Notebook on an antibody Fv against YfbV

The target was the UPF0208 membrane protein YfbV from Rheinheimera.

Target sequence: MRTDVGHTLQLGVVYSQTWPRLQELNLMFPENRVIRLTLLLKMWMPPLAVLSVCVQLQYFGSSYLWSALACGLFMLALPLQGYFWLGVRSQSQLPPAVSHWYQDIRAQMQQAGVQVPQAATGKPCYADLANVLQSALRQLDKAFFHHWF
Starting antibody, heavy chain (HC) and light chain (LC): VH: DVQLQESGPSLVKPSQTLSLTCSVTGDSVGLYSWSWIRKFPGNRLEYMGYVNFFGITFYNPSLKSRISITRDTSKNQYYLDLNSVTTEDTATYYCANMQRDYWGQGTLVTVSA VL: DIVLTQSPATLSVTPGNSVSLSCRASQSVKKYLHWYQQKSHESPRLLIKYGSRRESGIPSRFRGRGRGTRFRLSINSVETEDFGMYFCQQIFSRPLTFGGGTKLEIK

Modelled complex:
Amino acid sequence: MRTDVGHTLQLGVVYSQTWPRLQELNLMFPENRVIRLTLLLKMWMPPLAVLSVCVQLQYFGSSYLWSALACGLFMLALPLQGYFWLGVRSQSQLPPAVSHWYQDIRAQMQQAGVQVPQAATGKPCYADLANVLQSALRQLDKAFFHHWF
Amino acid sequence: DVQLQESGPSLVKPSQTLSLTCSVTGDSVGLYSWSWIRKFPGNRLEYMGYVNFFGITFYNPSLKSRISITRDTSKNQYYLDLNSVTTEDTATYYCANMQRDYWGQGTLVTVSA
Amino acid sequence: DIVLTQSPATLSVTPGNSVSLSCRASQSVKKYLHWYQQKSHESPRLLIKYGSRRESGIPSRFRGRGRGTRFRLSINSVETEDFGMYFCQQIFSRPLTFGGGTKLEIK
Repeated sequence: MRTDVGHTLQLGVVYSQTWPRLQELNLMFPENRVIRLTLLLKMWMPPLAVLSVCVQLQYFGSSYLWSALACGLFMLALPLQGYFWLGVRSQSQLPPAVSHWYQDIRAQMQQAGVQVPQAATGKPCYADLANVLQSALRQLDKAFFHHWF
Repeated sequence: DVQLQESGPSLVKPSQTLSLTCSVTGDSVGLYSWSWIRKFPGNRLEYMGYVNFFGITFYNPSLKSRISITRDTSKNQYYLDLNSVTTEDTATYYCANMQRDYWGQGTLVTVSA
Repeated sequence: DIVLTQSPATLSVTPGNSVSLSCRASQSVKKYLHWYQQKSHESPRLLIKYGSRRESGIPSRFRGRGRGTRFRLSINSVETEDFGMYFCQQIFSRPLTFGGGTKLEIK
């Protein structure tokens, strides 16, 4: 069960790298907004945490050391929360409307004569959708999406 | 099972707004992209535009300043509004789902004074 | 806009004979071309997807071929129910466009 947190974070990193960077998807899904925010937190939270500790010790004295470190550690944890959310999201089942859309994309890829990622065992999840979208973008041009976006 | 039915006026005066309704039964408007297509006298087809399952619309540039496509998922209907019509807008209007090859019967709309 | 030019505009044929309809695009649409049939007083019906794939329920006498700018729809042994208008449609780029149509009529 402790390895479940590490595995979920790894799934989140993979999902953040799999999800396509199409502007049309930004209108329908939060994934690119969450990925962008998580990357910004990963970039900026470490230096801000150091600054926060330094400022708190300067203005409130060394007796605040443990409080300042706790605040800094919370700030360092924020990008991990982003990746954890993405990991949990990636394994979540698709809503019915999105699941229909996922199956339609797969059917249209078959009709276009390209390789289709293997069907999910059971109900599809967001990771399955990301794989299908990425595969469609790599094998087909934007014309493939003109009926779905 | 799935049926699309166009409804609206058969005669519209120039400069008015043409408004049509497509009622969908047997499937949900919220699940797919839904289109409007018109056929002019002389058998020319024109793809007017569509609304996708997220409610985002795409219009033919030749119509973009005059056309509006909307939907109401609670009534399971979607709508066409075409502003400032002229006699050149006389055509048979179809609602359609191009992904599943669902078409309405078509409704002839004549624009004349 | 991609212009689709269909030829011939009218094709007269005796039932039982074979015909071929042409659709030419002003620029490459790769395989992103569909064929529709519209009989008198009916709505259009999809016949062929992606240049060559028959839609389910379409008889095998309908065959499509072509890629890029030139596409053909062939009907082997035309039946009386096959007469009507035939349109090609490109789905390669927005706006989606239709060809001018070919009328298939009894000779």

Every structure and every outcome below was computed by a structure prediction model, and none has been tested at the bench.

Trial 1 took the starting design as the parent and made one swap, LC F92H, in CDR-L3 (residues are counted straight along each chain). F92 lay against the target's A143, and its backbone hydrogen-bonded to H146. Predicted binding was unchanged, so F92 stayed. The model could not place H92 dependably. Histidine is also aromatic, though smaller and more polar, which may be why little was lost. A backbone hydrogen bond does not depend directly on the side chain either.

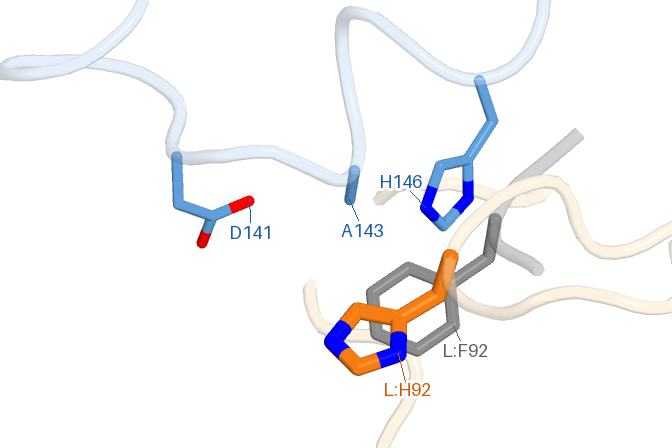
Close-up of LC F92H with the target's D141, A143 and H146; the old side chain is gray, the new one orange and the target blue. In every panel, a dashed line is a polar contact in that particular model; a bond that most other predictions lack is treated as absent in the text.

Trial 2 moved to CDR-L2 with LC Y50I. In the parent, still the starting design, Y50 hydrogen-bonded to the target's Q108 and rested on Q111 and A112, all on a helix. The swap came out behind in the prediction, and Y50 was kept. No reliable position emerged for I50. Isoleucine is greasy but has no hydroxyl and no ring, so it could not replace the hydrogen bond to Q108. That is a likely reason for the loss.

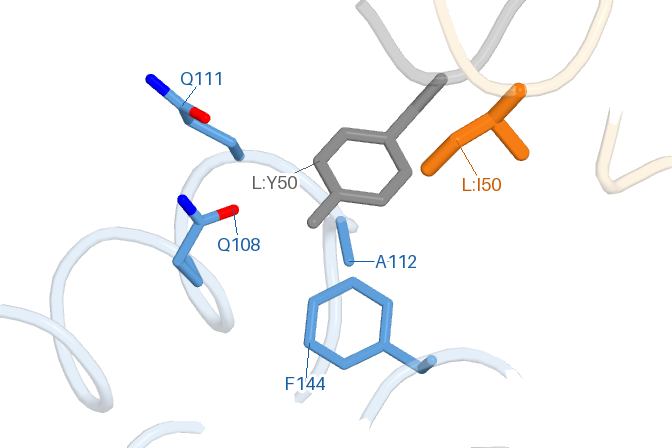
Close-up of LC Y50I beside the target's Q108, Q111, A112 and F144.

Trial 3 joined two conservative swaps, HC I56L + LC R53K. I56, in CDR-H2, touched the target's L27. R53, in CDR-L2, lay along Q111, and its side chain hydrogen-bonded to the backbone of Q110 and Q111. By the model, the pair was neither more nor less likely to bind, and the parent stood. Neither new side chain settled into a trustworthy pose. Leucine is as oily as isoleucine and lysine keeps arginine's positive charge, which probably explains the flat result.

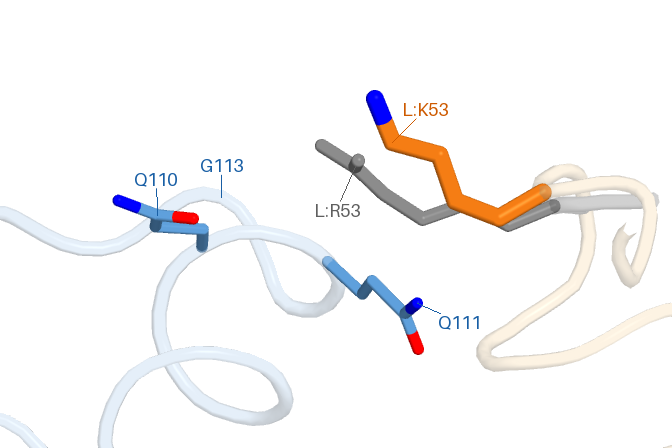
Close-up of LC R53K near the target's Q110, Q111 and G113.

Trial 4 put acids at the tip of CDR-H2 with HC F53E + F54E. In the parent, F53 sat against the target's W101, and F54 against M28 and F29. The pair was predicted to weaken binding, and both phenylalanines remained. Neither glutamate was placed with confidence. The likely cause is that charged side chains were set against a greasy, aromatic patch where they had no evident partner. The trial could not say which of the two did more harm.

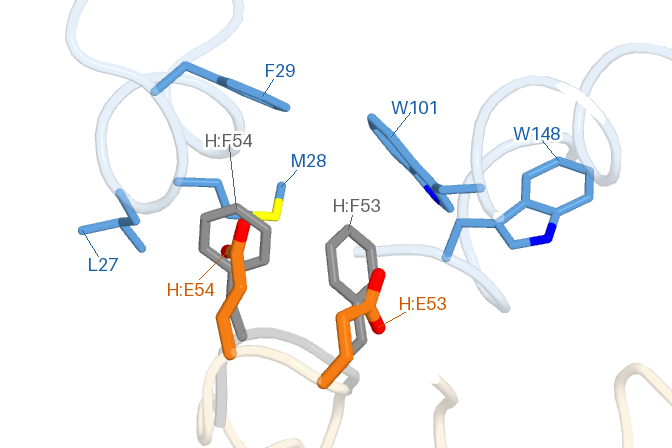
Close-up of HC F53E + F54E laid onto the earlier design's pose, with the target's L27, M28, F29, W101 and W148.

Trial 5 trimmed two long basic residues with LC K31T + R53T. K31, in CDR-L1, touched A112 and hydrogen-bonded to its backbone, while R53 held the backbone of Q110 and Q111 as before. Predicted binding did not move, and the parent was left alone. T31 had no lasting contact with the target, but T53 still lay on Q111 and hydrogen-bonded to its backbone. Threonine's hydroxyl could thus do part of arginine's work, and the contacts given up at K31 seem to have been worth little in this pairing.

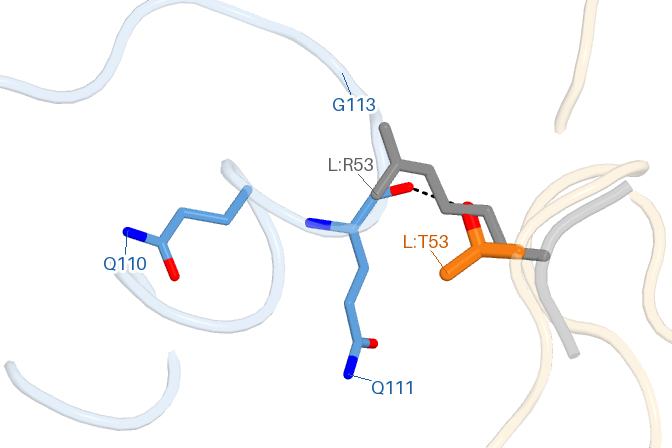
Close-up of LC R53T near the target's Q110, Q111 and G113.

Trial 6 turned to CDR-H1 with HC L31Y. L31 rested on the target's A97 and H100, on a helix. With this one swap the design was more likely to bind, by the model, and Y31 was carried forward into a new parent. The tyrosine kept A97 and H100 and reached P96 as well. Around it, HC N52 gained a hydrogen bond to the backbone of W148, while the salt bridge from HC R100 to D104 was lost. A larger, aromatic side chain covering more of this surface is the probable reason.

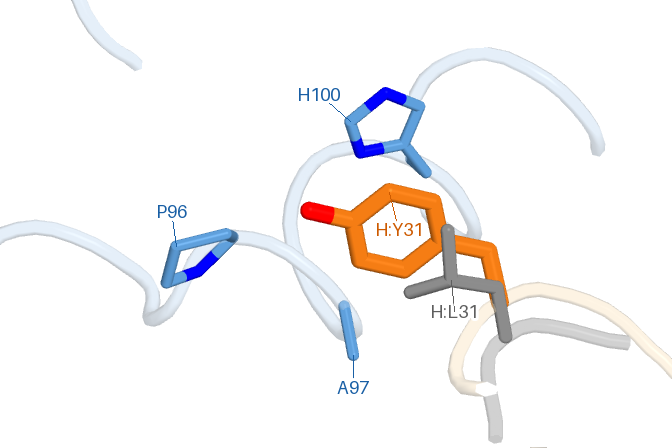
Close-up of HC L31Y against the target's P96, A97 and H100.

Trial 7 worked from that parent with HC Y31L + LC Y50R. The first swap put back the original leucine in place of the tyrosine on P96, A97 and H100. The second replaced Y50, which hydrogen-bonded to Q108 and lay against Q111, A112 and F144. Predicted binding was reduced, and the parent held. L31 lost P96, and R50 kept only a glancing contact with A112. Trial 6 had already shown leucine trailing tyrosine at 31, so part of the drop was expected from that swap alone. Whether arginine at 50 added to it was not isolated.

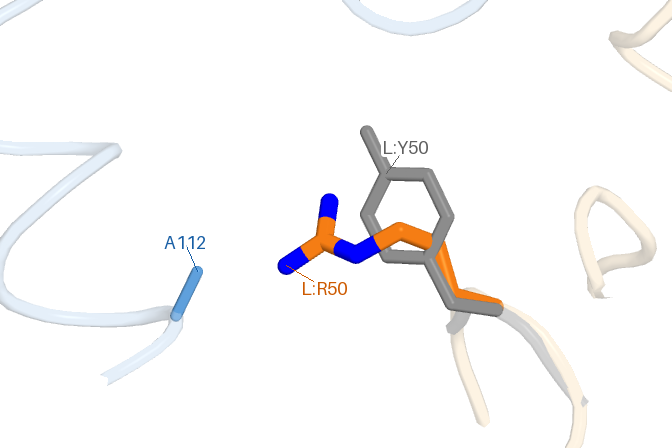
Close-up of LC Y50R at the target's A112, with the old binder laid onto the new pose.

Trial 8 tested the same CDR-H1 position alone with HC Y31I, replacing the tyrosine that covered the target's P96, A97 and H100. It fell far behind in the prediction, and Y31 stayed. The model had no firm placement for I31. Losing the aromatic ring is the plainest explanation for the direction of the change. It does not explain the size, since the starting design had carried a leucine here, also without a ring, and the contacts do not settle the matter.

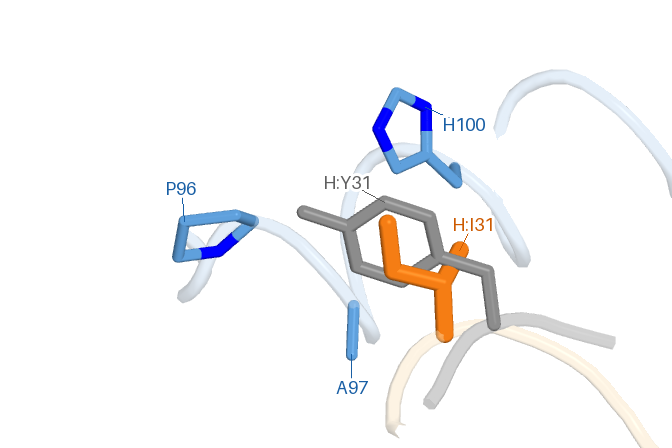
Close-up of HC Y31I against the target's P96, A97 and H100.

Trial 9 paired LC Y32F + S93P. In the parent, Y32 of CDR-L1 hydrogen-bonded to D141, both to its side chain and to its backbone, and lay against A143 and F144. S93 of CDR-L3 only grazed H146. The model expected weaker binding, and neither swap was kept. F32 still touched D141 and A143 but had no hydroxyl with which to hydrogen-bond, and P93 lost its slight contact. The missing hydroxyl is the likelier culprit, though the proline was never tested apart from it.

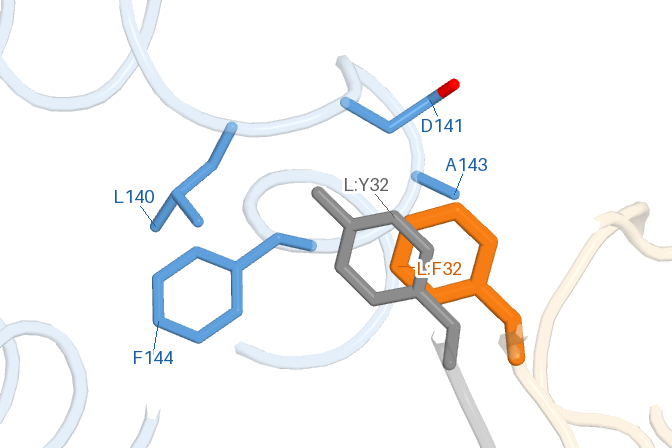
Close-up of LC Y32F with the target's L140, D141, A143 and F144.

Trial 10 cut back one CDR-H2 side chain with HC F54A. F54 had spread over the target's M28, F29 and V98. The prediction put the result level with the parent, which was retained. A54 touched only M28. Meanwhile HC R100 regained its salt bridge with D104, HC N52 moved its hydrogen bond from the backbone of W148 to that of F149, and HC S33 lost its hydrogen bond to the backbone of H147. These gains and losses may have roughly cancelled.

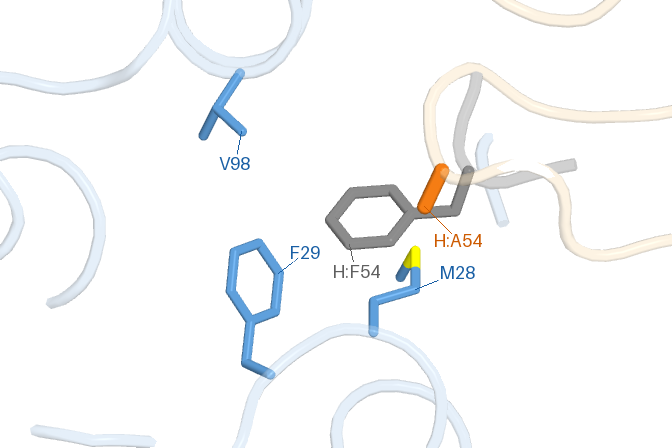
Close-up of HC F54A near the target's M28, F29 and V98.

Trial 11 combined HC Y32R + N52S. Y32, in CDR-H1, lay against the target's H100 and D104, and the side chain of N52, in CDR-H2, hydrogen-bonded to the backbone of W148. The two together left predicted binding where it was, so the parent kept Y32 and N52. R32 formed a salt bridge with D104, as did HC R100, while S52 merely brushed F149. Opposite charges probably favored the arginine, and the shorter serine's lost hydrogen bond may have offset it, but the trial did not separate them.

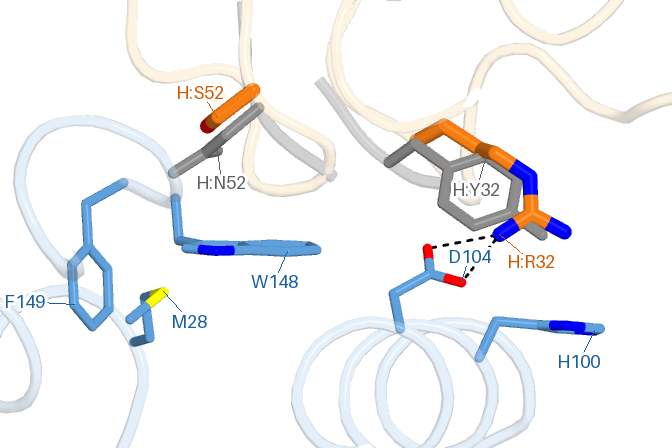
Close-up of HC Y32R + N52S with the target's M28, H100, D104, W148 and F149.

Trial 12 tried HC Y32R again, now with HC F54Y. The outgoing Y32 touched H100 and D104, and the outgoing F54 lay on M28, F29 and V98. This pair came out ahead in the prediction, and both swaps went into the new parent. R32 again paired with D104, joined there by HC R100, and Y54 stayed on M28 while losing F29 and V98. The added positive charge beside an acid probably helped. Since the same arginine had brought no gain alongside N52S, the credit belongs to the pair.

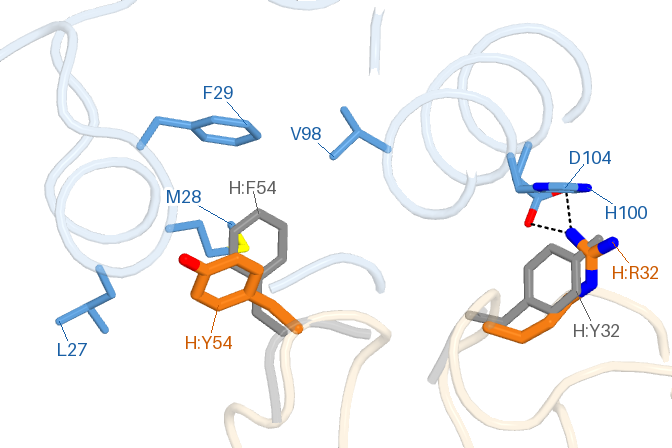
Close-up of HC Y32R + F54Y with the target's L27, M28, F29, V98, H100 and D104.

Trial 13 touched both chains with HC F53S + LC Y32D. In the parent, F53 nestled among the target's M28, A97, V98 and W101, while LC Y32 hydrogen-bonded to D141 and lay on A143 and F144. Predicted binding dropped heavily, and the parent was unchanged. Neither new residue could be placed reliably. Serine is too small and polar to fill phenylalanine's place among greasy residues, and an aspartate facing D141 would set like charges together. Either could account for the fall, and the trial did not divide the blame.

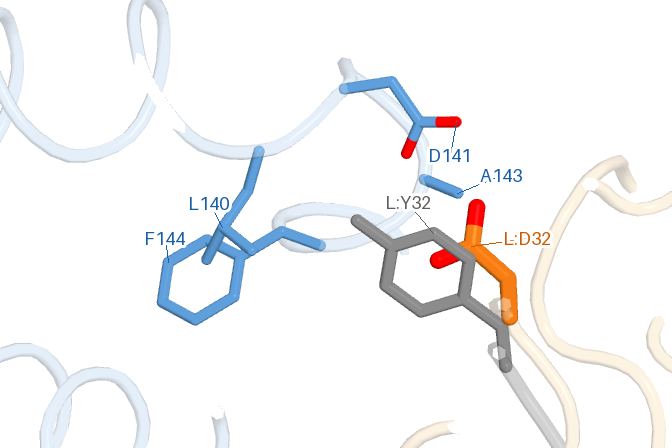
Close-up of LC Y32D with the target's L140, D141, A143 and F144.

Trial 14 made a mild swap in CDR-H3, HC M98L. M98 had no lasting contact with the target in the parent. The prediction showed no real difference, and the methionine stayed. L98 came just close enough to graze H147, while LC R94 lost its hydrogen bond to the backbone of F149. Exchanging one oily side chain for another of similar size, at a spot doing little, would be expected to matter little.

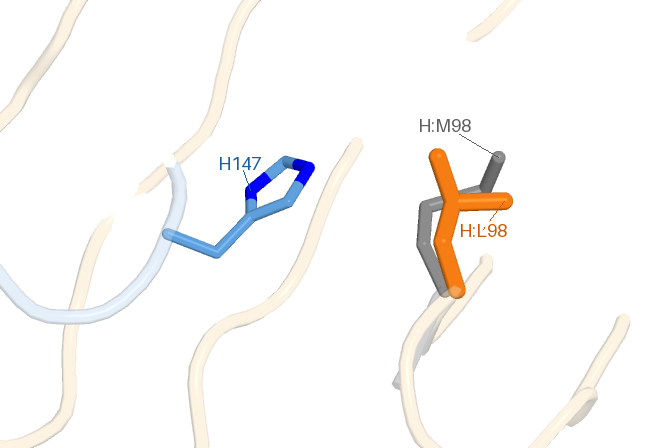
Close-up of HC M98L near the target's H147.

Trial 15 joined HC Y31T + LC R94E. Y31 still covered P96, A97 and H100. R94, in CDR-L3, lay on H146, and its side chain hydrogen-bonded to the backbone of H146 and F149. The pair was much less likely to bind, by the model, and both parent residues were kept. T31 held A97 and H100 but lost P96, and E94 touched H146 without the hydrogen bonds. Loss of the ring at 31 fits the earlier trials there. The charge reversal at 94 may have hurt too, but it was not tested alone.

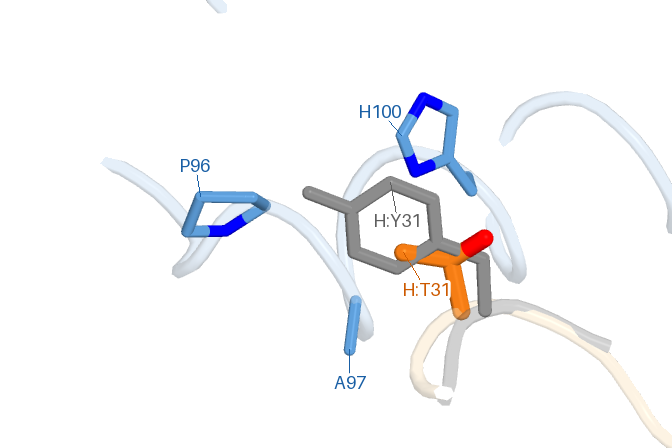
Close-up of HC Y31T against the target's P96, A97 and H100.

Trial 16 changed the center of the interface with HC Q99H + LC L96T. Q99, in CDR-H3, hydrogen-bonded through its own backbone to Q108 and through its side chain to H147, and lay against W148. L96, in CDR-L3, rested on H147. The pair was predicted to strengthen binding and became the parent. H99 kept the backbone bond to Q108, lay against Q108, H147 and W148, and hydrogen-bonded to the backbone of H146. T96 still touched H147. An aromatic, polar histidine probably suits this mix of rings and polar groups, though the threonine's share is unknown.

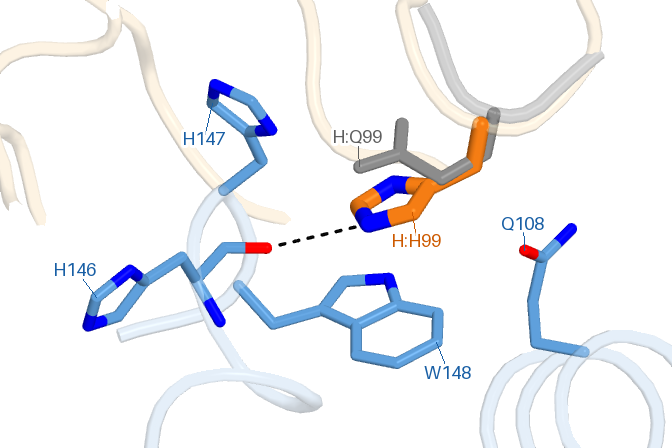
Close-up of HC Q99H with the target's Q108, H146, H147 and W148.

Trial 17 stripped down CDR-L1 with LC K30N + Y32G. K30 formed a salt bridge with the target's D141, and Y32 hydrogen-bonded to the same aspartate while lying on A143. The design came out far behind its parent, and both swaps were dropped. N30 made no lasting contact, and G32 only skimmed F144. Asparagine has no charge to offer D141, and glycine has no side chain at all, so the grip on that aspartate was probably lost from both sides. The separate costs remain unknown.

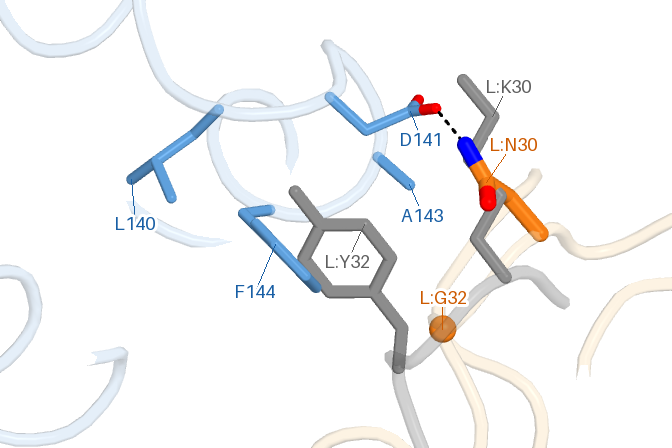
Close-up of LC K30N + Y32G with the target's L140, D141, A143 and F144.

The best design overall was the one from trial 16, carrying HC L31Y, Y32R, F54Y and Q99H with LC L96T. It was predicted to bind far better than the starting design, and its modelled interface was held with moderate confidence.

Best design, HC and LC: VH: DVQLQESGPSLVKPSQTLSLTCSVTGDSVGYRSWSWIRKFPGNRLEYMGYVNFYGITFYNPSLKSRISITRDTSKNQYYLDLNSVTTEDTATYYCANMHRDYWGQGTLVTVSA VL: DIVLTQSPATLSVTPGNSVSLSCRASQSVKKYLHWYQQKSHESPRLLIKYGSRRESGIPSRFRGRGRGTRFRLSINSVETEDFGMYFCQQIFSRPTTFGGGTKLEIK

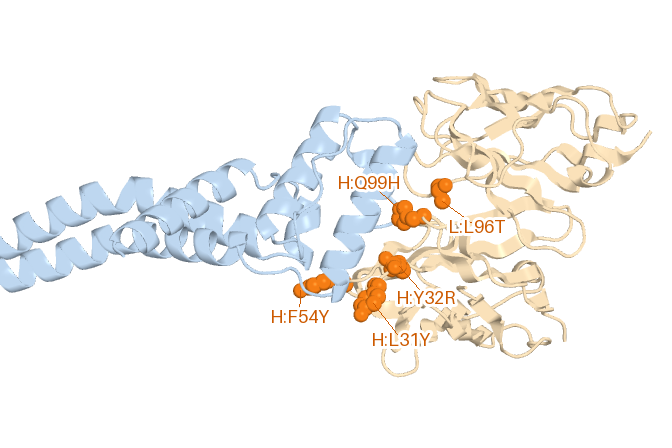
The whole final complex, with the target pale blue, the binder pale orange and the side chains that differ from the start as orange spheres.

Taken together, the predictions favored an aromatic side chain at HC 31, over P96, A97 and H100. Tyrosine beat leucine and isoleucine there in single swaps, and threonine also lost, though in a pair. LC 50 likewise favored tyrosine, which could meet Q108 while covering Q111 and A112. Isoleucine alone was worse, and arginine was worse in a pair.

Around D141, the predictions favored keeping LC Y32 and K30, a hydroxyl and a positive charge. Every change at Y32 lost, but always beside another swap, and K30 was changed only once, also in a pair. Near D104, arginine at HC 32 suited the acid, but it gained only alongside F54Y. HC 99 appeared to favor histidine among H146, H147 and W148, with the caveat that L96T came with it.

The greasy patch of M28, A97 and W101 seemed to want phenylalanine at HC 53. Glutamate and serine both lost there, each in a pair. HC 54 was more forgiving, since alanine cost nothing and tyrosine was part of a gain, but glutamate is best avoided at both. LC 53, LC 92 and HC 98 tolerated the changes tried, which makes them reasonable places to vary for other reasons. The main things to avoid were acids against the greasy patch or near D141, and small or ringless side chains where a tyrosine covered the target.